Nanobody designs against a bacterial serine acetyltransferase

The surface that this nanobody covers joins three kinds of terrain: a helix carrying two arginines, the exposed faces of strands lined with leucine and threonine, and a set of loops rich in glycine and alanine, with an asparagine, histidines and a lysine among them. The target is serine acetyltransferase, the bacterial enzyme that acetylates serine on the way to cysteine. Every structure and every binding outcome described here is computed by a structure prediction model; no assay has measured any of them.

The target sequence is: MKLIDTINAYQAKDPSATSKLEVLLYPGLWATGYYRIAHFLYQNKLHFIARLISIWARFVTGIEIHPGAIIGERFVIDHGMGIVIGGTSIIGDDVLMYHNVTLGATKMNNDQRHPTIQSKVTIGAGALILGDIIVEEGATIAAGAIVLANVPQNKTVFGLYK
The starting nanobody is: QVQLQESGGGSVQAGGSLKLSCAASGRTSSAHVFGWFRQAPGQDREFVATIHLNGSTYYADSVKGRFTISRDNAKNTGYLQMNSLKPEDTAVYYCAALARAGGSLSDFLLYWGQGTQVTVSS

Computed backbone of the complex, before any changes:
């Protein structure tokens, strides 16, 4: 079951989580639950209601996920407050994201304008990953990094990366 | 559209102080993130500091303890207090803001200011 897989992923990332019931209190789990509902509605052209659910989720969790984003399995959000995920973002499986992270854009256009985050990427607190760029599998984005260019597989980046 | 106006640059002797300002205009919502970057002659633009709407700050190692980023959300303005300035801090300083392009449901976009010169003499 996908919920249980996600709970197990949270426990794997946080050894201090003493039970699966404790993980049910995590804001990231609730935010992604709301996102799954909003994304389904968005795919069925119910954009207004999908956005309403996403706004409500932001209100209760502090986490903003646009319903158009495509998010894979076992997405773990640590802390979570201040996260913004733009509507053309693509997030692979087993991604770990900390609070204050923004997946945003650098210009206005009608196509892909947000980042693609491949599987097993870790994104540190306060990082800004902006534009139609690819952060490849296993990369690590340091806390506070500003990422404006593609990041190679398994690379760790700091500061302004362009 | 969001427009950024920098001010506060100039020349100062080593050990001196300057305060940069960056006013965002256009839409009524506060910028999600204000940032300061700098570009010395012949160098790439480098990260200096960012401040998020919730007050969280991040600094480059080269400026920690000397520079303080702040913001006034009512004025939609970011600030960079630069103390203990060194000749190595000489650069054009650019404000950046991550802000909504239109109404409250629009995307966040990265906007850049025109830059302001900071010159630190030995």
């Amino acid at each position: 079951m996908k919920l249980i897989d996600t709970i197990n992923a949270y426990q794997a990332k946080d050894p201090s989580a003493t039970s699966k019931l404790e993980v049910l209190l995590y804001p990231g789990l609730w935010a992604t639950g709301y996102y799954r509902i909003a994304h389904f509605l968005y795919q069925n052209k119910l954009h207004f209601i999908a956005r309403l659910i996403s706004i409500w989720a932001r209100f209760v969790t502090g986490i903003e996920i646009h319903p158009g984003a495509i998010i894979g399995e076992r997405f773990v959000i640590d802390h979570g407050m201040g996260i913004v995920i733009g509507g053309t973002s693509i997030i692979g499986d087993d991604v770990l994201m900390y609070h204050n992270v923004t997946l945003g854009a650098t210009k206005m256009n009608n196509d892909q304008r947000h980042p693609t985050i491949q599987s097993k990427v870790t994104i540190g607190a306060g990082a800004l990953i902006l534009g139609d760029i690819i952060v490849e599998e296993g990369a690590t984005i340091a806390a506070g990094a500003i990422v404006l260019a593609n990041v190679p597989q398994n690379k760790t980046v700091f500061g302004l990366y362009k | 559209q969001v427009q950024l106006q920098e001010s506060g640059g100039g020349s100062v002797q080593a050990g001196g102080s300057l305060k940069l300002s960056c006013a965002a205009s256009g839409r009524t919502s506060s910028a999600h993130v204000f940032g300061w970057f700098r570009q010395a002659p012949g160098q790439d633009r480098e990260f200096v500091a960012t401040i998020h709407l919730n007050g969280s700050t991040y600094y480059a190692d080269s400026v920690k303890g000397r520079f303080t980023i702040s913001r006034d959300n009512a004025k939609n303005t970011g600030y960079l207090q630069m103390n203990s300035l060194k000749p190595e801090d000489t650069a054009v300083y650019y404000c950046a803001a991550l802000a909504r392009a239109g109404g409250s449901l629009s995307d966040f976009l990265l906007y850049w200011g025109q830059g302001t010169q900071v010159t630190v003499s030995s």

Residues are numbered sequentially along each chain, not by an antibody scheme. In the starting design, binder CDR1 places H32 and V33 near target V84, T102 and L128. CDR2 lays H52, N54, S56 and Y58 along the loops around target N100 and G126. CDR3 supplies L98, R100, L105 and D107 through L110, which run from the helix at R51 to the strand at L130. Framework residues F37 and F47 rest on I146 and L160. This design is the first incumbent, and each new design is compared with the incumbent of its moment.

The first design combines L105Y and L110H, both in CDR3. The double variant is predicted to show far weaker binding than the incumbent, which stays in place. In the incumbent, L105 makes a backbone hydrogen bond to target R51 and its side chain rests on R51 and I55, while L110 sits against L130. The model settles on no reliable placement for the new pair, so there are no new contacts to read. Histidine is more polar than leucine and probably suits the greasy L130 less well, but the two swaps are not separated.

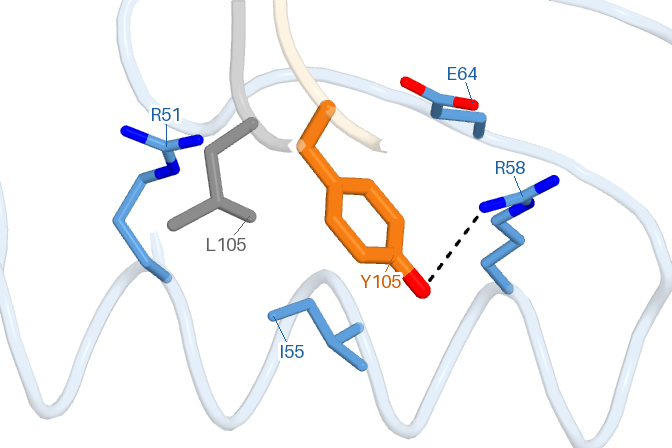
Binder swap L105Y, old side chain gray and new one orange, with target residues R51, I55, R58 and E64 in blue. Dashes in these pictures mark polar contacts in a single prediction; some don't hold up in repeat predictions, and the text doesn't count them.

The second design pairs L105M with D107S. The sequence containing both swaps is predicted to bind the target far more loosely, and the incumbent is kept. D107 forms a salt bridge with target R113 and a hydrogen bond to H114. Serine has no charge to offer R113, which may account for part of the loss. The pose is again too uncertain to show what either new residue does.

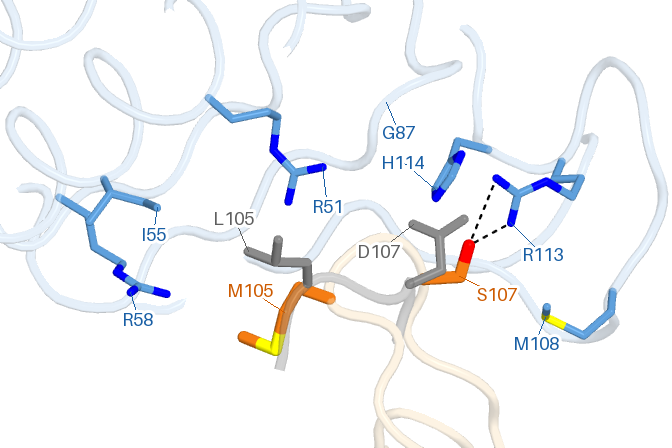
Binder swaps L105M and D107S, with target residues R51, I55, R58, G87, M108, R113 and H114.

The third design carries S56D in CDR2 and L109M in CDR3. When both are applied, predicted contact with the target should strengthen, and this design becomes the incumbent. D56 keeps the hydrogen bond to target N100 that S56 makes. M109 still covers A105, K107 and M108 and adds T106, plausibly because methionine is long and flexible. Hydrogen bonds from H32 to T102, and from N54 and Y58 to N100, disappear, so the contacts explain the gain only in part, and neither swap can claim it alone.

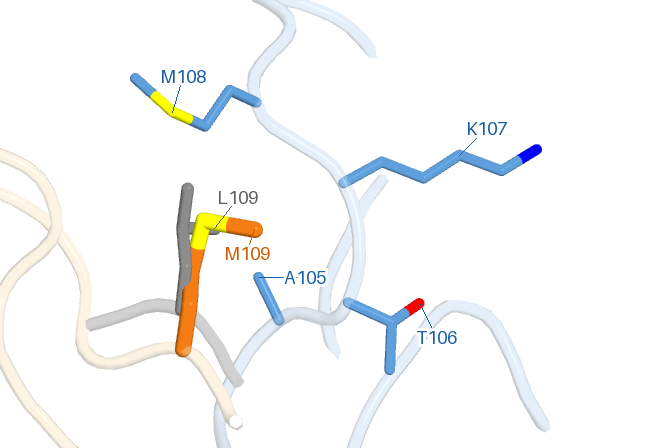
Binder swap L109M, with target residues A105, T106, K107 and M108.

The fourth design combines L98I and M109R, both in CDR3. The predicted outcome of the pair is a large loss of binding to the target, and the incumbent stays. I98 keeps the contacts with T102 and L130 and gains L128. R109, however, touches only M108, where M109 covers four residues, and binder A101 also loses M108. A positive charge beside target K107 is a likely handicap. Regained hydrogen bonds from H32 to T102 and Y58 to N100 do not rescue the design.

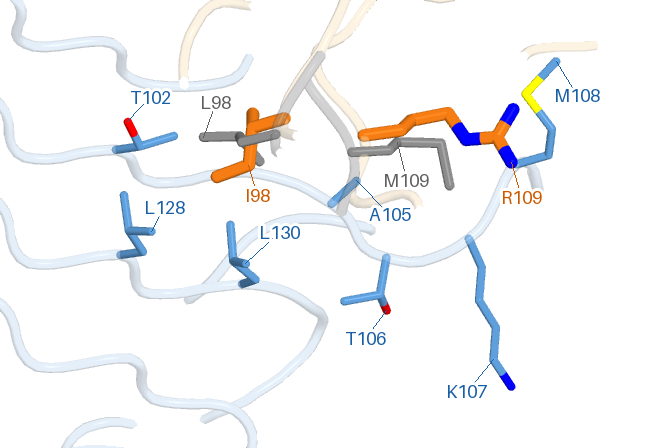
Binder swaps M109R and L98I, with target residues T102, A105, T106, K107, M108, L128 and L130.

The fifth design places tryptophan at two charged CDR3 positions, R100W and D107W. Benchmarked against the incumbent, it is predicted to rank far lower for binding, and it is not carried forward. R100 pairs with target E64, although the like charge of R58 lies close by, and D107 pairs with R113. Tryptophan can form neither salt bridge, a probable reason for the loss. No dependable pose emerges to show where the large rings would go.

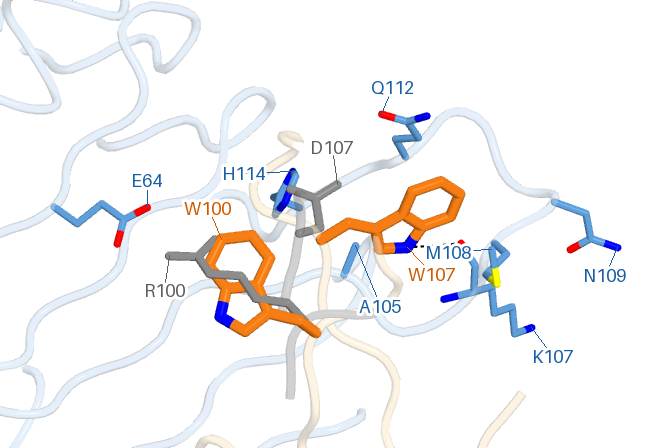
Binder swaps D107W and R100W, with target residues E64, A105, K107, M108, N109, Q112 and H114.

The sixth design makes one swap, Y58L, in CDR2. In comparison to the incumbent, the binder carrying Y58L shows a large loss of predicted affinity for the target, so Y58 remains. The tyrosine lies over A125, G126, A143 and G144, a surface of very small residues. Leucine lacks the broad, flat ring that probably suits such a surface. Because nothing else changes, this loss belongs to position 58, even though the model gives no trustworthy pose for L58.

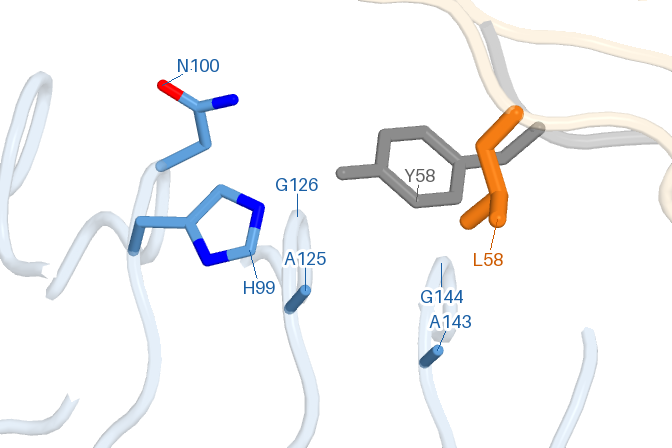
Binder swap Y58L, with target residues H99, N100, A125, G126, A143 and G144.

The seventh design returns to L98I, now with M109E. This variant is predicted to show far weaker binding than the incumbent, which is retained. M109 rests on A105, T106, K107 and M108, and glutamate would bring a negative charge towards K107. That attraction evidently does not save the prediction; a charged group may simply be a poor replacement for methionine's greasy cover. The placement is unresolved, and L98I may contribute too.

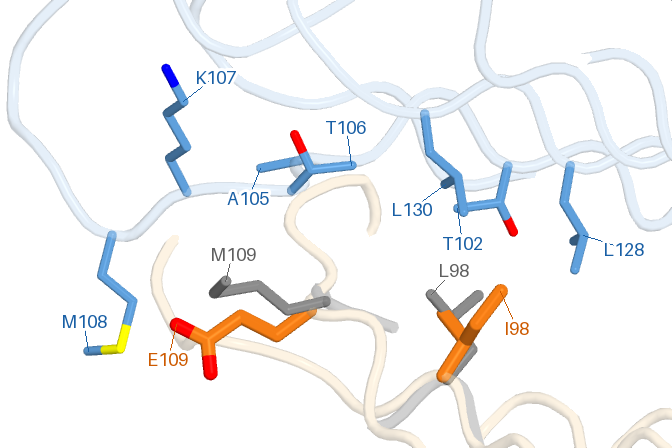
Binder swaps M109E and L98I, laid onto the earlier design's pose, with target residues T102, A105, T106, K107, M108, L128 and L130.

The eighth design makes a single CDR1 swap, H32K. The sequence containing H32K is predicted to bind the target more tightly, and it becomes the incumbent. H32 has only slight contact with G82, V84 and T102, whereas the K32 side chain hydrogen-bonds to the backbone of G82. Lysine's greater length and its charged amine plausibly make that reach possible. Hydrogen bonds also appear from H52 to the backbone of G126, from N54 to N100 and from Y58 to the backbone of A125, while H52 gives up its packing on N100.

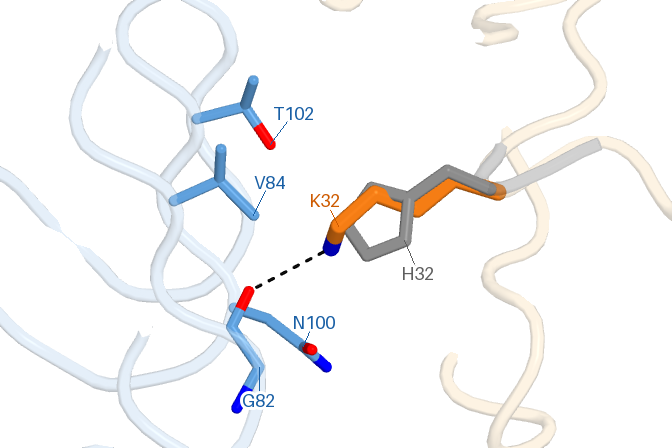
Binder swap H32K, with target residues G82, V84, N100 and T102.

The ninth design joins R100H and L105Q in CDR3. When both are applied, predicted contact with the target should weaken, plainly though not drastically, and the incumbent stands. H100 holds no lasting contact, so the salt bridge to E64 is gone. Q105 loses R51 and only grazes E64. Histidine is shorter than arginine and less reliably charged, a likely part of the cause. The hydrogen bonds from N54 to N100 and from Y58 to A125 vanish as well.

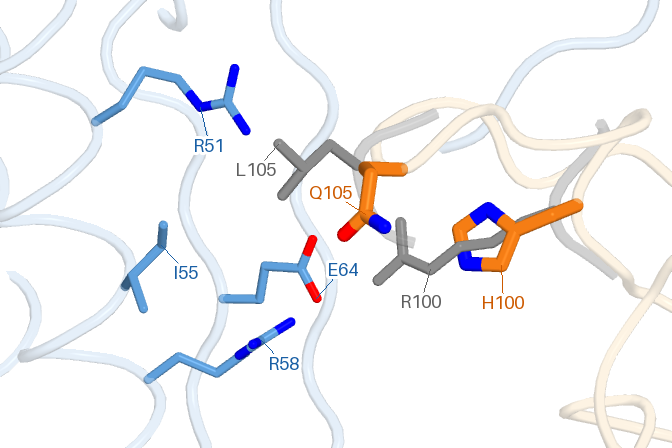
Binder swaps L105Q and R100H, with target residues R51, I55, R58 and E64.

The tenth design combines Y58I with M109Y. The predicted outcome is a large loss of binding to the target, and neither swap is kept. Y109 touches the same four residues as M109. I58 retains only G144, losing G126, A143 and the hydrogen bond to A125, as might be expected of a smaller side chain without a ring. Nearby, F47 drops I146 and L160, and H52 exchanges its hydrogen bond to G126 for packing on N100. The contacts point towards position 58, without proving it.

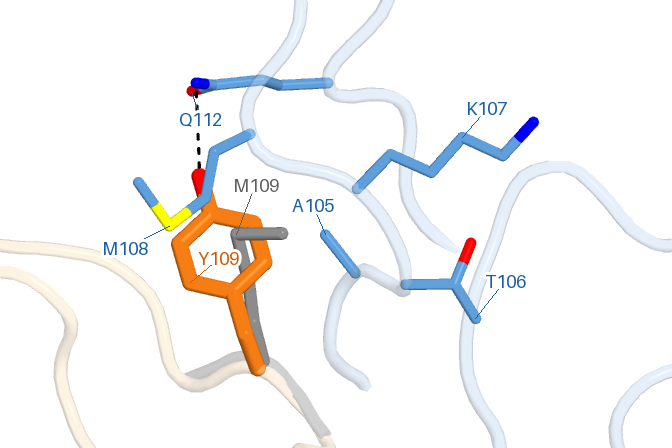
Binder swap M109Y, with target residues A105, T106, K107, M108 and Q112.

The eleventh design pairs K32G with L105I. Benchmarked against the incumbent, it is predicted to rank far lower for binding, so K32 and L105 remain. Glycine has no side chain with which to reach G82, and that hydrogen bond is lost. I105 makes only faint contact with R51 and I55, without the backbone hydrogen bond to R51. N54 and Y58 also lose their hydrogen bonds, and the two swaps cannot be weighed separately.

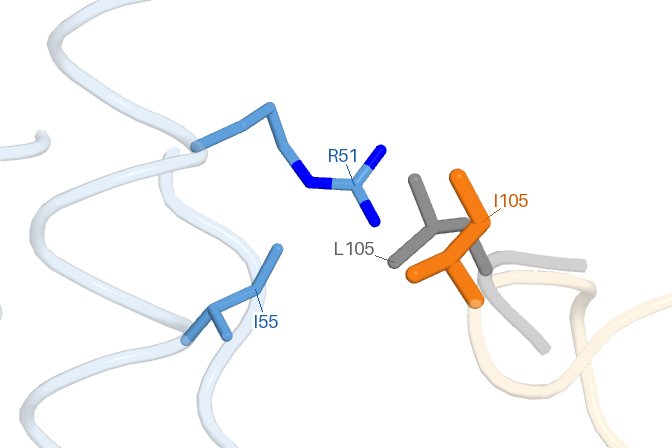
Binder swap L105I, with target residues R51 and I55.

The twelfth design carries K32Y and Y58F. In comparison to the incumbent, it shows a large loss of predicted affinity for the target and is set aside. K32Y removes the amine that bonds to G82; Y58F removes only a hydroxyl, and with it the hydrogen bond to the backbone of A125. With no convincing pose, the contacts cannot say which change matters more.

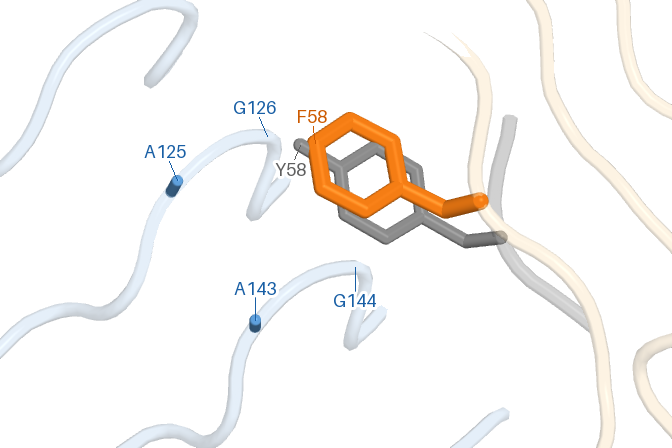
Binder swap Y58F, with target residues A125, G126, A143 and G144.

The thirteenth design combines D56R in CDR2 with R100S in CDR3. This variant is predicted to show far weaker binding than the incumbent, which is unchanged. D56 hydrogen-bonds to N100, and R100 pairs with E64. Serine is too short and carries no charge to replace that salt bridge, a probable cost. What R56 does is unknown, since its position is not modelled with any certainty.

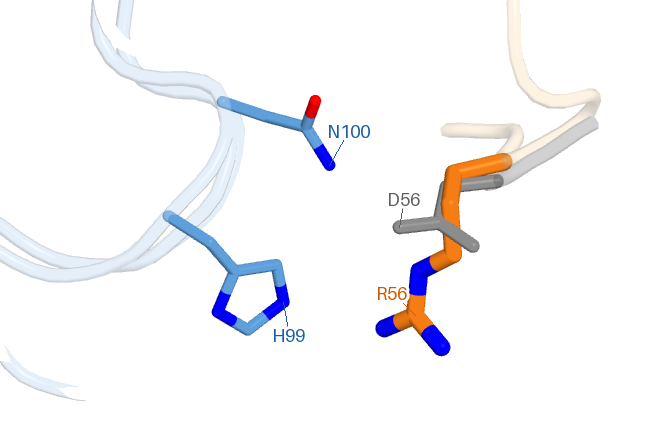
Binder swap D56R, with target residues H99 and N100.

The fourteenth design joins D56G and M109L, the latter restoring the starting residue. The sequence containing both is predicted to bind the target with essentially unchanged tightness, and the incumbent is kept. L109 covers the same four residues as M109, as similar greasy side chains might. G56 scarcely meets N100, and Y58 loses its hydrogen bond to A125, but H52 now packs on N100, which may compensate.

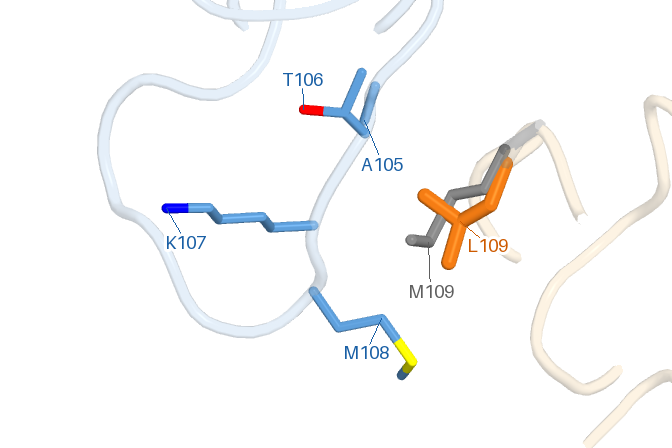
Binder swap M109L, with target residues A105, T106, K107 and M108.

The fifteenth design carries D56E and Y58F. When both are applied, predicted contact with the target should strengthen, and this design becomes the incumbent. E56 hydrogen-bonds to H99 as well as N100, plausibly because glutamate is longer than aspartate. F58 loses the hydrogen bond to A125 but packs on A125, G126, A143 and G144, and H52 regains packing on N100. The credit is shared. F58 is evidently tolerable here, which casts more suspicion on K32Y in the twelfth design, although residue 56 differs between the two.

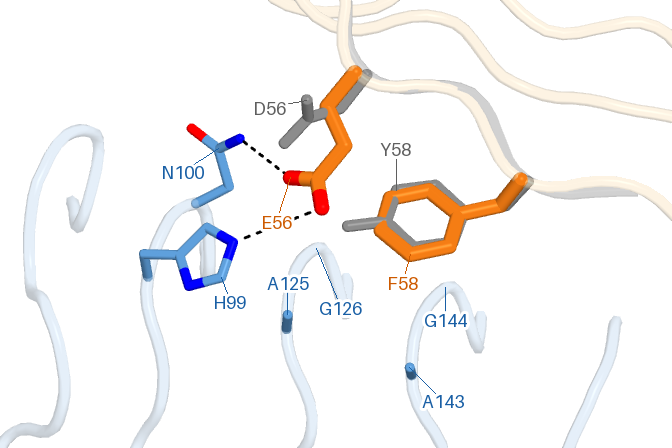
Binder swaps Y58F and D56E, with target residues H99, N100, A125, G126, A143 and G144.

The fifteenth design is the best overall, predicted to bind far better than the start, with a confidently modelled interface. It differs from the start by H32K, S56E, Y58F and L109M.

The final nanobody is: QVQLQESGGGSVQAGGSLKLSCAASGRTSSAKVFGWFRQAPGQDREFVATIHLNGETFYADSVKGRFTISRDNAKNTGYLQMNSLKPEDTAVYYCAALARAGGSLSDFMLYWGQGTQVTVSS

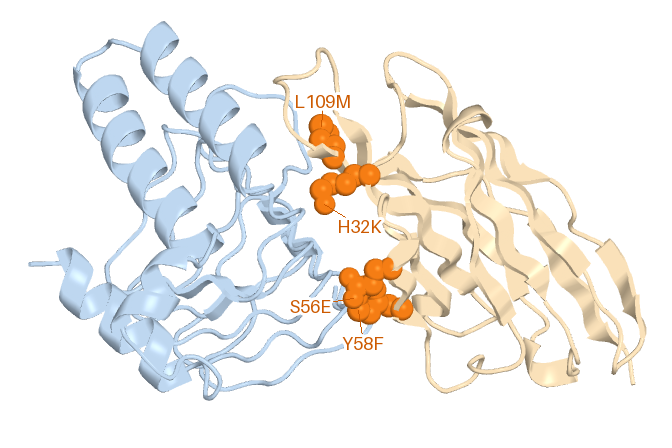
The whole final complex, target pale blue and binder pale orange, with side chains that differ from the start as orange spheres.

For this target, the predictions favor a binder that fits each region with its own chemistry. At position 32, they favor a lysine that can reach G82; this is one of only two positions tested by a swap on its own. The other is 58, where a flat aromatic ring suits the small residues around G126 and G144: leucine fails alone, and isoleucine fails in a pair. Position 56 favors an acidic side chain near H99 and N100, though glycine is tolerated alongside L109 and arginine appears only in a failing pair. Position 109 favors methionine or leucine over A105 to M108; both charged replacements fail, each together with L98I, so isoleucine at 98 remains unjudged.

The salt bridges from R100 to E64 and from D107 to R113 look worth keeping, since every design that removes either one is predicted to be worse, always with a second swap present. L105 is also best left alone: tyrosine, methionine, glutamine and isoleucine all appear in losing pairs. The reason is less clear, because the final interface lists no contact for L105. The things to avoid are charge at 109, branched aliphatic side chains at 58, and the loss of charge at 100 or 107.